The binder covers a surface of a bacterial addiction module toxin made of an N-terminal strand and neighbouring helices, where nonpolar side chains lie among charged ones. It is a nanobody, with three variable loops, CDR1 to CDR3, on a supporting framework.

Target sequence: MYQVILEEPVQRQIRKLDPFVQKRLFRALVKLEKNPRAAGTKKLRGINDLYRLRVGDFRVLYQIEDDKLFVLVVALGHRRDIYRF

Starting binder: QVQLVESGGGLVRTGGSLRLSCAASGSLTDAYVMKWYRQAPGLQREWIATITSGEPTDYASSVEGRFTGSRENEETVYLYLNNLEPEDTAVYYCEVRDLLKNKSYWGQGTQVTVSS

Folding the sequences together gives this model.
């Protein structure tokens, strides 16, 4: 069972969101704890083992640390602000 | 500071039922998630169920169909244990995780013992 860890910038972004959006994000993040590579996730091409999860208009970027059983959420972006997600 | 109190454990016969409860107190944000785990003698702690506000409860395959989790309110959850078997003997723990703080809070556990 993995544990989701939010980096500080992500924590701050989520705190500013409407409570309904917050709950939707948390439901999606909690599902990563059972399987961080489940359907609906995408491994981004490259060396960094970076993954993307779509939640409504948001994109969640995370890394998987299998040795520690962590899912480290490193960025959160809205679809309107996407440049490289 | 958050305190967790599990209750409802006890000794039951095979085929019996119990209701466990987990009550959280203290300062929690709306971002917290309540989970159930168990630890049998000599084994690692096993995840059993995740109870998220507004969602169906998610279960481990080992207990699905026999255990039912429900949320009483934002601070209290239940776990109904049905058709208990000796292999269900364990200390049952609840965890509250505050995702916005990256913090986990644990109770001291409640013992469930299932006799033949």
């Amino acid at each position: 069972m993995y544990q989701v860890i939010l980096e500080e910038p992500v924590q701050r972004q989520i705190r500013k969101l409407d409570p309904f959006v917050q709950k939707r994000l948390f439901r999606a993040l909690v599902k990563l704890e059972k399987n961080p590579r489940a359907a609906g996730t995408k491994k981004l091409r490259g060396i960094n083992d970076l993954y993307r999860l779509r939640v409504g208009d948001f994109r969640v970027l995370y890394q998987i640390e299998d040795d520690k059983l962590f899912v480290l959420v490193v960025a959160l972006g809205h679809r309107r602000d996407i440049y490289r997600f | 500071q958050v305190q967790l109190v599990e209750s409802g454990g006890g000794l039951v016969r095979t085929g019996g039922s119990l209701r466990l409860s987990c009550a959280a107190s203290g300062s929690l944000t709306d971002a917290y998630v309540m989970k159930w785990y168990r630890q049998a003698p000599g084994l690692q702690r096993e995840w059993i169920a995740t109870i998220t506000s507004g969602e169906p409860t998610d279960y481990a395959s080992s207990v699905e169909g026999r255990f039912t989790g429900s949320r009483e309110n934002e601070e209290t959850v239940y776990l109904y244990l049905n058709n208990l078997e000796p292999e269900d003997t364990a200390v049952y723990y609840c965890e509250v995780r505050d995702l916005l703080k990256n913090k986990s809070y644990w109770g001291q556990g409640t013992q469930v013992t299932v006799s033949s």

Residues are numbered sequentially along each chain, not by an antibody scheme, and every edit is made in the binder. All structures and binding effects here, however plausible, are computed predictions rather than measurements.

At the start, CDR1 lies against the target's Phe26 and Val30, CDR2 meets its Arg27 and Lys34, and CDR3 stretches from its strand to Ile14 and Arg15. This design is the current lead until another improves on it.

Trial 1 changes glycine 54 to isoleucine in CDR2, where the glycine has no lasting contact. With isoleucine installed, the binder is predicted to prove inferior. Ile54 rests against the target's Lys23 and Arg27, and smaller contacts shift elsewhere, with the binder's Val33 leaving the target's Val30. The added contacts do not explain the decline.

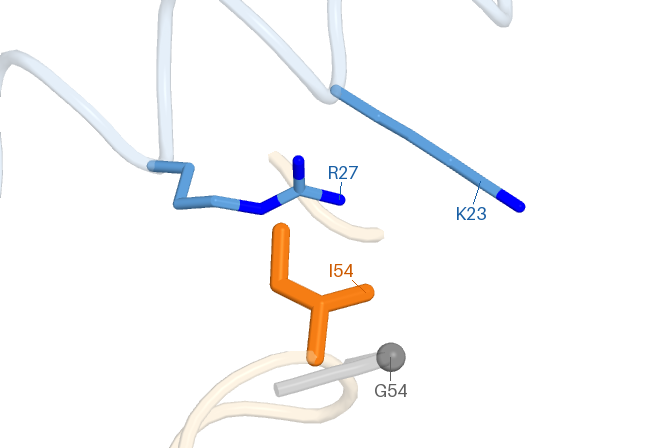
Glycine 54 to isoleucine, with the old residue gray, the new one orange, and the target's Lys23 and Arg27 blue. Dashes in these pictures mark polar contacts in a single prediction; the text counts only contacts that most of the models share.

Trial 2 pairs glycine 54 to isoleucine with aspartate 30 to phenylalanine in CDR1. Neither original residue steadily touches the target. A quick pass suggests that the pair greatly hurts predicted binding. Phe30 meets the target's Gln22, Lys23 and Phe26, while Ile54 meets Lys23, Phe26 and Arg27. The new side chains may compete for the same stretch of helix.

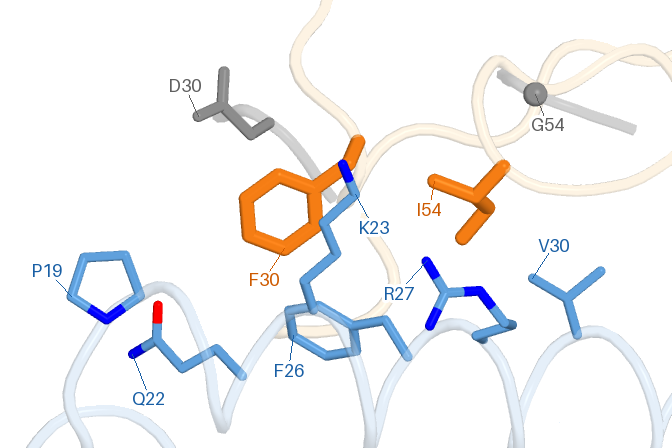
Aspartate 30 to phenylalanine and glycine 54 to isoleucine near the target's Gln22, Lys23, Phe26 and Arg27, with the old binder laid onto the new pose.

Trial 3 changes threonine 50 to tyrosine in CDR2 and arginine 97 to tyrosine in CDR3. Thr50 grazes the target's Met1 and Val30; Arg97 lies against its Gln3 and hydrogen-bonds to its Val4 backbone. Together, these edits disfavor binding in the model. Tyr50 contacts Met1 and Val30 and hydrogen-bonds to the target's Glu33, while Tyr97 preserves the arginine's contacts. Removing a positive charge near Glu33 may be costly, but the edits cannot be separated here.

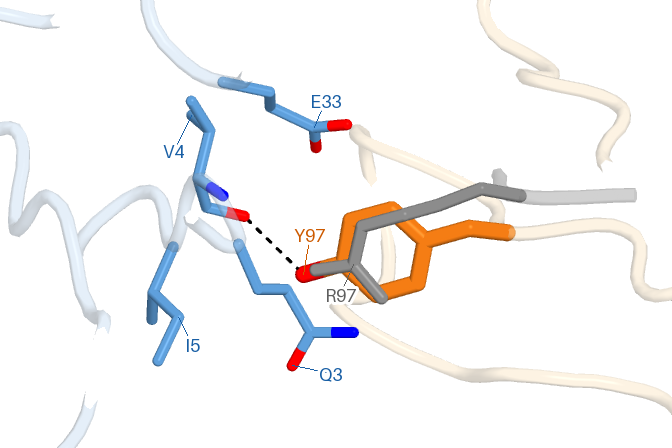
Arginine 97 to tyrosine beside the target's Gln3, Val4, Ile5 and Glu33.

Trial 4 changes asparagine 102 to leucine in CDR3. The asparagine sits against the target's Ile5 and hydrogen-bonds to its Leu6 backbone. This variant is predicted to be a far weaker binder than the current lead. It cannot be placed reliably on the target. Leucine is similar in size but has no amide, which suggests that the polar link to the strand matters.

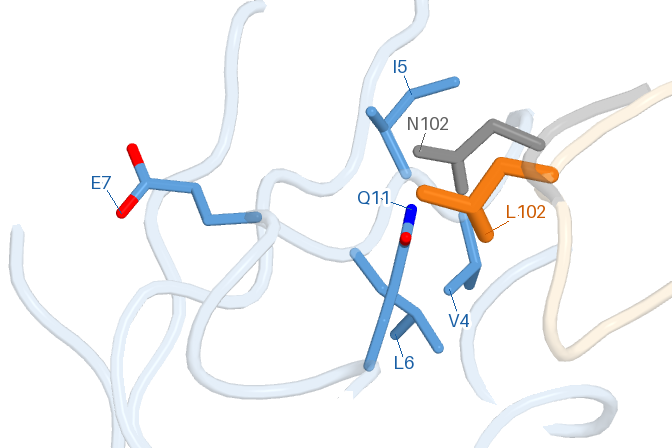
Asparagine 102 to leucine near the target's Ile5 and Leu6, with the variant laid onto the earlier design's pose.

Trial 5 changes alanine 31 to methionine and valine 33 to isoleucine in CDR1, and leucine 99 to methionine in CDR3. Ala31 and Leu99 touch the target's Phe26, and Val33 touches its Val30. With these installed, the binder is expected to prove superior, and it becomes the current lead. Met31 reaches the target's Ile14 as well as Phe26, Ile33 spans Phe26 and Val30, and Met99 settles among Val4, Phe26, Leu29 and Val30. Longer nonpolar side chains probably fill this hydrophobic patch better, though the credit belongs to the group.

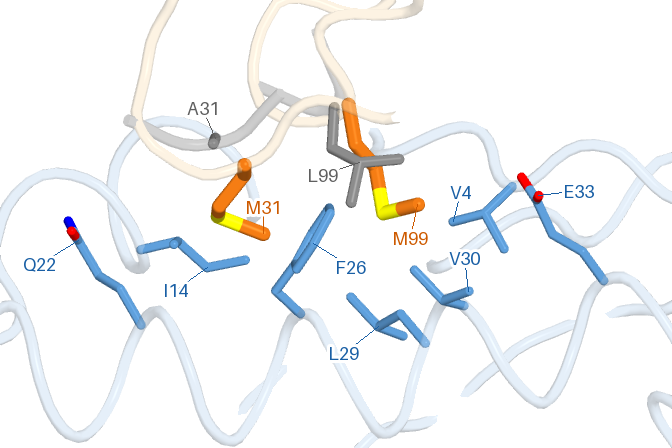
Leucine 99 to methionine and alanine 31 to methionine among the target's Val4, Ile14, Phe26, Leu29 and Val30.

Trial 6 changes methionine 31 to isoleucine and, in CDR2, serine 53 to lysine and glutamate 55 to tryptophan. Met31 touches the target's Ile14 and Phe26; Ser53 brushes its Arg27, and Glu55 its Arg27 and Lys31. At a quick pass, the set seems to hurt predicted binding. Ile31 keeps only Phe26, Lys53 finds no stable partner, and Trp55 leans on Arg27. Shorter reach and a more positive loop facing a basic helix may both contribute.

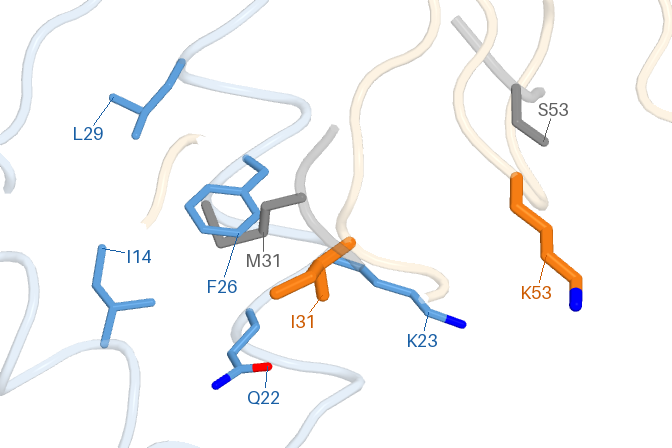
Methionine 31 to isoleucine and serine 53 to lysine, with the target's Ile14, Lys23 and Phe26.

Trial 7 changes aspartate 30 to serine, at a position with no persistent contact. This edit has a roughly neutral influence on modelled binding, and the current lead stays. Ser30 only skims the target's Gln22 and Phe26, and the salt bridge from the binder's Lys35 to the target's Glu33 disappears. Neither that bridge nor the aspartate's charge appears essential.

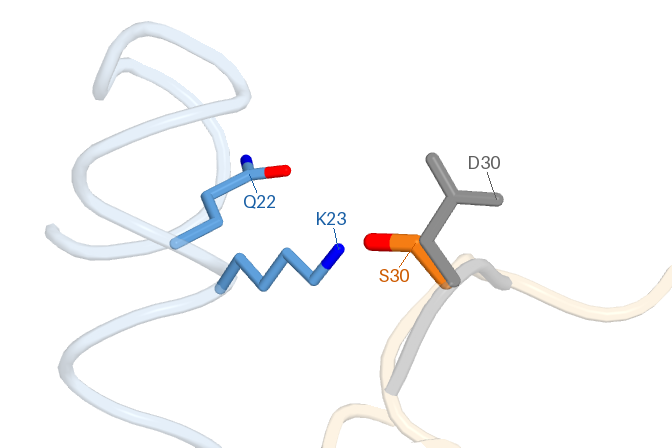
Aspartate 30 to serine near the target's Gln22 and Lys23.

Trial 8 changes glycine 54 to isoleucine, now alongside Met31, Ile33 and Met99. The glycine still has no regular partner. This variant is computed to be a stronger binder than the current lead, and replaces it. Ile54 covers the target's Phe26, Arg27 and Val30, while the neighbouring Glu55 gains a salt bridge to Arg27 and contacts with Val30 and Lys31. The same edit lost in trial 1, so the intervening changes may seat the loop where isoleucine can extend the hydrophobic patch.

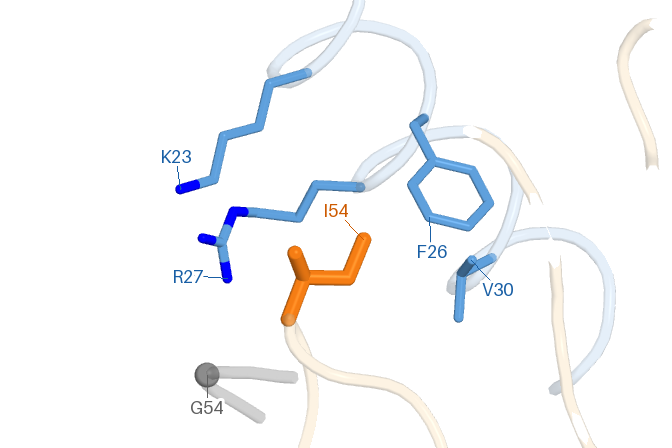
Glycine 54 to isoleucine with the target's Lys23, Phe26, Arg27 and Val30.

Trial 9 changes threonine 50 to methionine and methionine 99 to tryptophan. Thr50 just reaches the target's Met1, while Met99 lies among its Val4, Leu6, Phe26 and Leu29. With both installed, the binder is predicted to prove far inferior. Met50 meets the target's Arg27 and Val30. Trp99 keeps the methionine's partners and adds Val30 and a backbone hydrogen bond to Gln11, but the binder's Ile33, Glu55 and Asp58 lose contacts. The bulky ring may be displacing the rest of the interface.

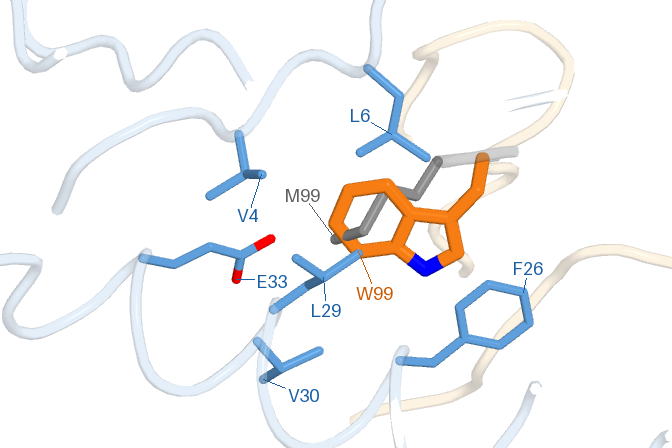
Methionine 99 to tryptophan among the target's Val4, Leu6, Phe26, Leu29 and Val30.

Trial 10 changes aspartate 58 to tyrosine in CDR2, and leucine 100 to valine and asparagine 102 to threonine in CDR3. Asp58 touches the target's Met1 and forms a salt bridge with its Lys34. Leu100 lies along the target's Gln11, Ile14 and Arg15, its backbone hydrogen-bonded to Arg15, while Asn102 here only brushes Ile5, Leu6 and Gln11. A quick pass finds predicted binding badly hurt. No dependable pose emerges. The shorter, branched CDR3 residues may fall short of their partners, but no single edit can be blamed.

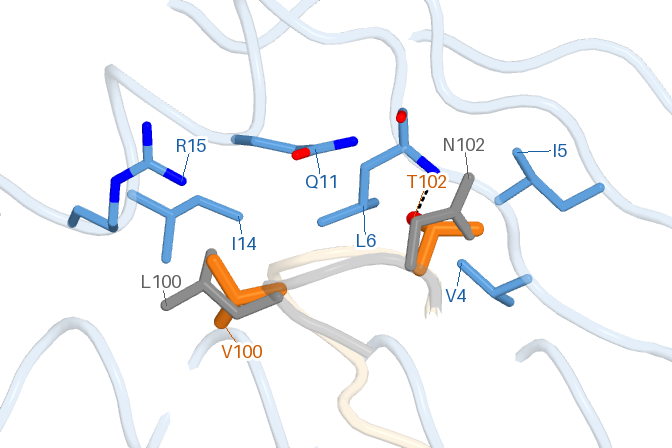
Leucine 100 to valine and asparagine 102 to threonine near the target's Ile5, Leu6, Ile14 and Arg15.

Trial 11 changes threonine 50 to tyrosine and aspartate 58 to valine. Thr50 hardly reaches the target's Met1; Asp58 touches Met1 and pairs with Lys34. These edits favor binding in the model and are carried forward. Tyr50 lies against the target's Met1 and Val30 and hydrogen-bonds to its Glu33, while Val58 rests on Lys34. The binder's Arg97 replaces Lys35 as the salt-bridge partner of Glu33. Tyrosine plausibly suits this mixed surface, and keeping Arg97 may help explain the contrast with trial 3, although other residues also differ.

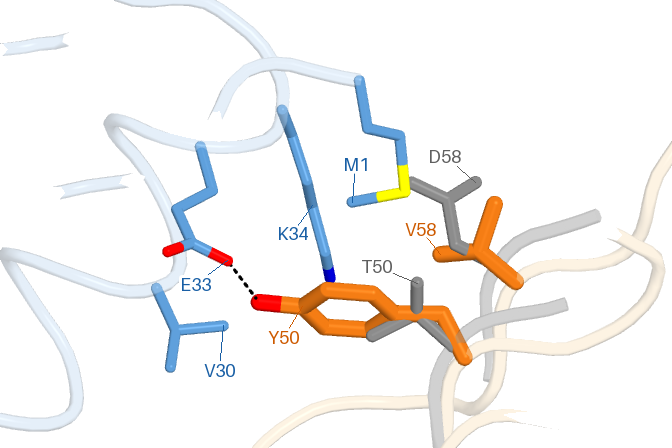
Threonine 50 to tyrosine and aspartate 58 to valine beside the target's Met1, Val30, Glu33 and Lys34.

Trial 12 changes aspartate 30 to tyrosine, methionine 99 to tyrosine and asparagine 102 to isoleucine. Asp30 skims the target's Phe26, Met99 touches its Val4, Phe26, Leu29 and Glu33, and Asn102 holds the strand at Ile5 and Leu6. The variant is predicted to bind far more weakly than the current lead. Tyr30 hydrogen-bonds to the target's Gln22 and Pro19 backbone, and Tyr99 adds a hydrogen bond to Glu33, but Ile102 merely grazes Glu8. The new bonds may not make up for releasing the strand.

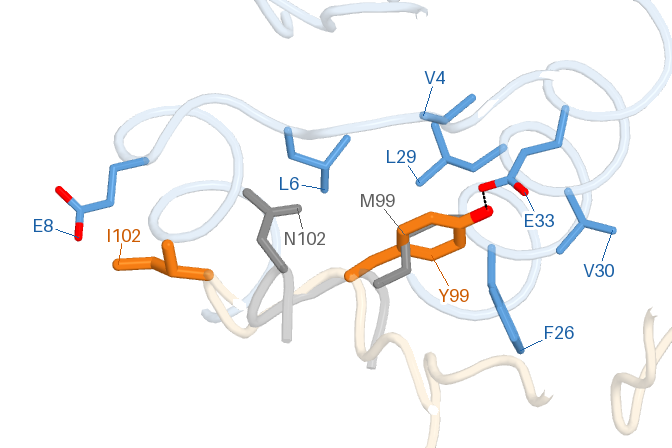
Methionine 99 to tyrosine and asparagine 102 to isoleucine with the target's Val4, Leu6, Glu8, Phe26 and Glu33.

Trial 13 changes tyrosine 50 to threonine and isoleucine 54 to glycine. Tyr50 engages the target's Met1, Val30 and Glu33; Ile54 covers its Lys23, Phe26, Arg27 and Val30, with a backbone hydrogen bond to Arg27. With the original residues restored, the binder is expected to prove inferior. Thr50 keeps only Met1, Gly54 loses its hold, and Glu55 no longer lies against Arg27, Val30 or Lys31. The larger pair apparently helps seat CDR2 on the helix.

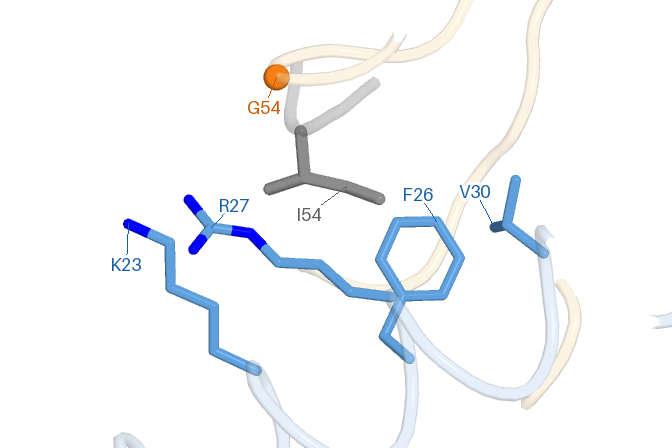
Isoleucine 54 to glycine opposite the target's Lys23, Phe26, Arg27 and Val30.

Trial 14 changes methionine 99 to phenylalanine alone. The methionine touches the target's Val4, Phe26, Leu29 and Glu33. On a quick pass, the edit seems to hurt computed binding. Phe99 keeps the helix contacts but misses Val4, and the binder's Arg97 loses its salt bridge to Glu33. A rigid ring probably fits between strand and helix less well than a flexible chain.

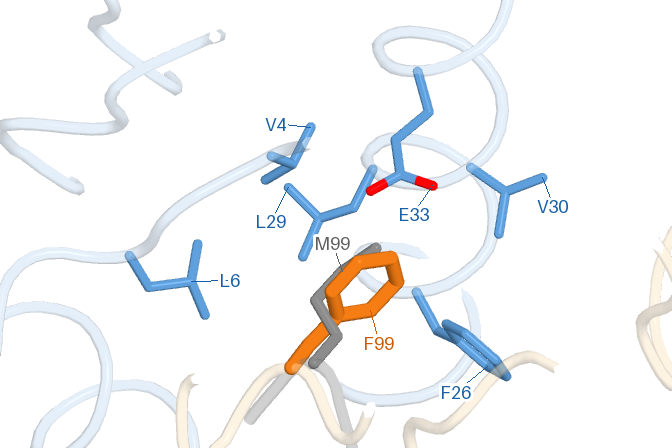
Methionine 99 to phenylalanine among the target's Val4, Phe26, Leu29 and Glu33.

Trial 15 changes proline 56 to tryptophan in CDR2 and methionine 99 to valine. Pro56 lightly touches the target's Lys34, and Met99 spans its Val4, Phe26, Leu29 and Glu33. The pair strongly disfavors binding in the model. The variant has no trustworthy placement. Valine may be too short for the pocket, and removing proline may loosen CDR2.

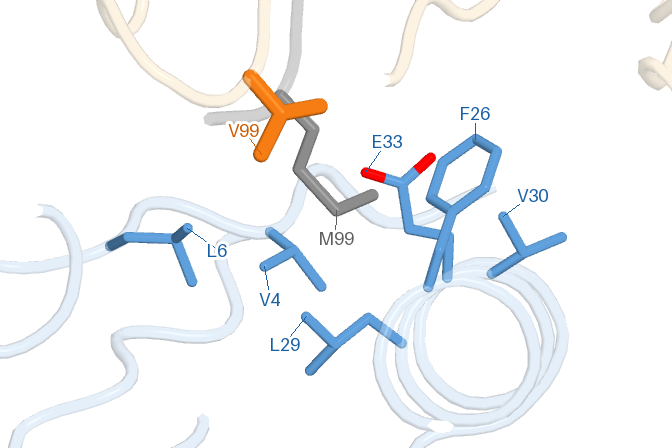
Methionine 99 to valine near the target's Val4, Phe26 and Leu29, with the variant laid onto the earlier design's pose.

Trial 16 changes tyrosine 32 to methionine in CDR1 and leucine 100 to glutamine. Tyr32 brushes the target's Phe26, and Leu100 lies against its Gln11, Ile14 and Arg15. This variant is modelled as a much weaker binder than the current lead. Met32 remains marginal, and Gln100 keeps Ile14 and Arg15 but loses Gln11. A polar amide may sit poorly against Ile14, or the tyrosine may have supported its own loop.

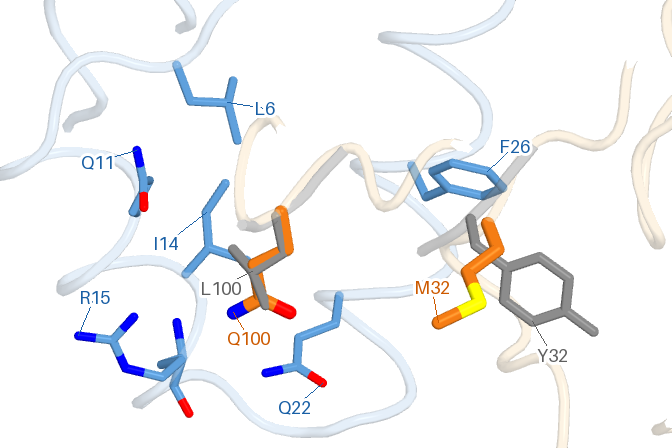
Leucine 100 to glutamine and tyrosine 32 to methionine with the target's Gln11, Ile14, Arg15 and Phe26.

Trial 17 changes asparagine 102 to glutamate. The asparagine touches the target's Ile5 and hydrogen-bonds to its Leu6 backbone. With glutamate installed, the binder is predicted to prove far inferior. Glu102 keeps both interactions, and the binder's Met99 slips from the target's Glu33, so the contacts hardly explain so large a loss. Extra length, or negative charge near the target's Glu7 and Glu8, may be responsible.

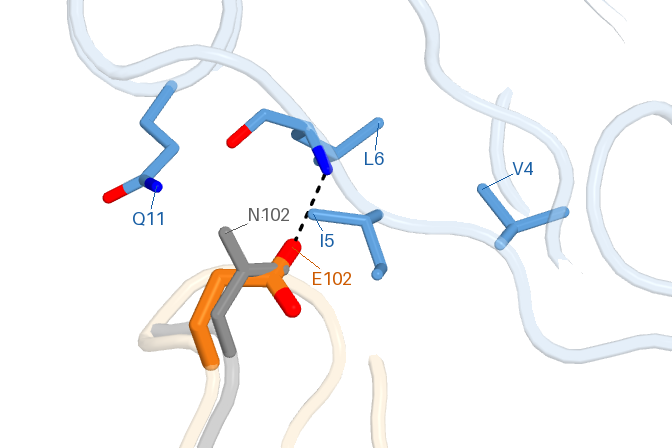
Asparagine 102 to glutamate beside the target's Val4, Ile5, Leu6 and Gln11.

Trial 18 changes glutamate 55 to aspartate, methionine 99 to phenylalanine and, in CDR3, lysine 101 to leucine. Glu55 lies along the target's Arg27, Val30 and Lys31, with salt bridges to Arg27 and Lys34. Met99 occupies its pocket beside the target's Val4 and Phe26, and Lys101 skims its Gln11 and Arg15. A quick pass shows predicted binding greatly reduced. Asp55 retains only the Lys34 bridge, Phe99 again misses Val4, and Leu101 just brushes Arg15. Phenylalanine alone cost less, so the other edits probably add to the loss, perhaps through aspartate's shorter reach.

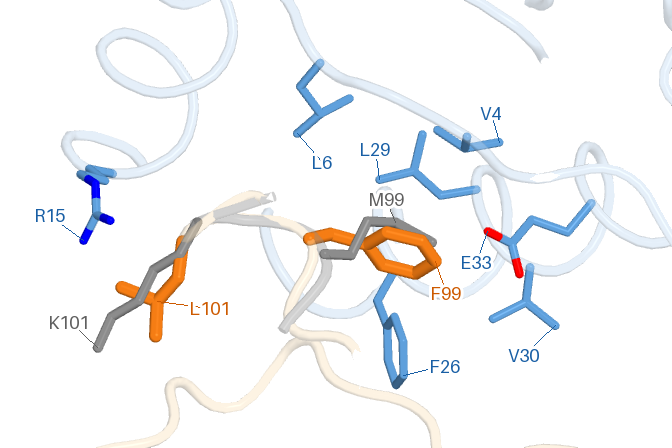
Methionine 99 to phenylalanine and lysine 101 to leucine with the target's Val4, Arg15, Phe26 and Leu29.

The best design overall comes from trial 11 and carries Met31, Ile33, Tyr50, Ile54, Val58 and Met99. It is predicted to bind far better than the start, with a confidently modelled interface.

Final binder: QVQLVESGGGLVRTGGSLRLSCAASGSLTDMYIMKWYRQAPGLQREWIAYITSIEPTVYASSVEGRFTGSRENEETVYLYLNNLEPEDTAVYYCEVRDMLKNKSYWGQGTQVTVSS

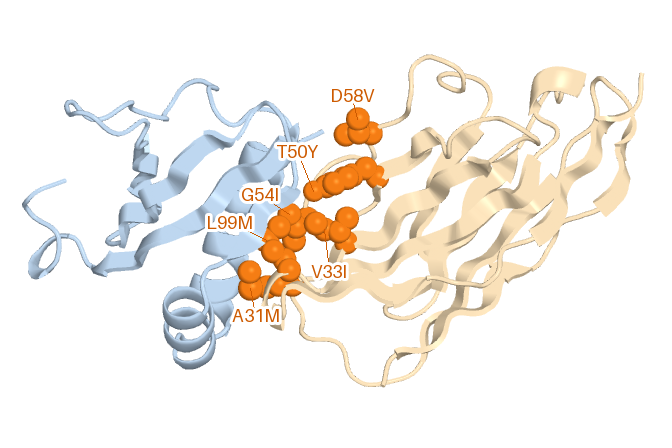
The final complex, with the target pale blue, the binder pale orange, and side chains that differ from the start as orange spheres.

For this target, the predictions favor covering the hydrophobic patch around its Phe26 with nonpolar chains that reach without crowding. The binder's Met99 fits among the target's Val4, Phe26 and Leu29, accompanied by Met31 toward Ile14, Ile33 on Phe26, and Leu100 along Gln11, Ile14 and Arg15. With that core in place, Ile54 extends the cover toward Arg27 and Val30.

At the rim, they favor polar groups of the right length and charge: the binder's Asn102 at the target's Leu6 backbone, Tyr50 and Arg97 at its Glu33, and Glu55 toward its Arg27 and Lys34. Valine serves at binder position 58 when paired with Tyr50.

The predictions discourage replacing Asn102 or putting a ring at position 99. Valine at 99, valine or glutamine at 100, and aromatic residues at 30 also appear only in weaker modelled binders, though always alongside other edits. Extra contacts alone do not ensure better predicted binding, and an edit's value can change with its neighbours.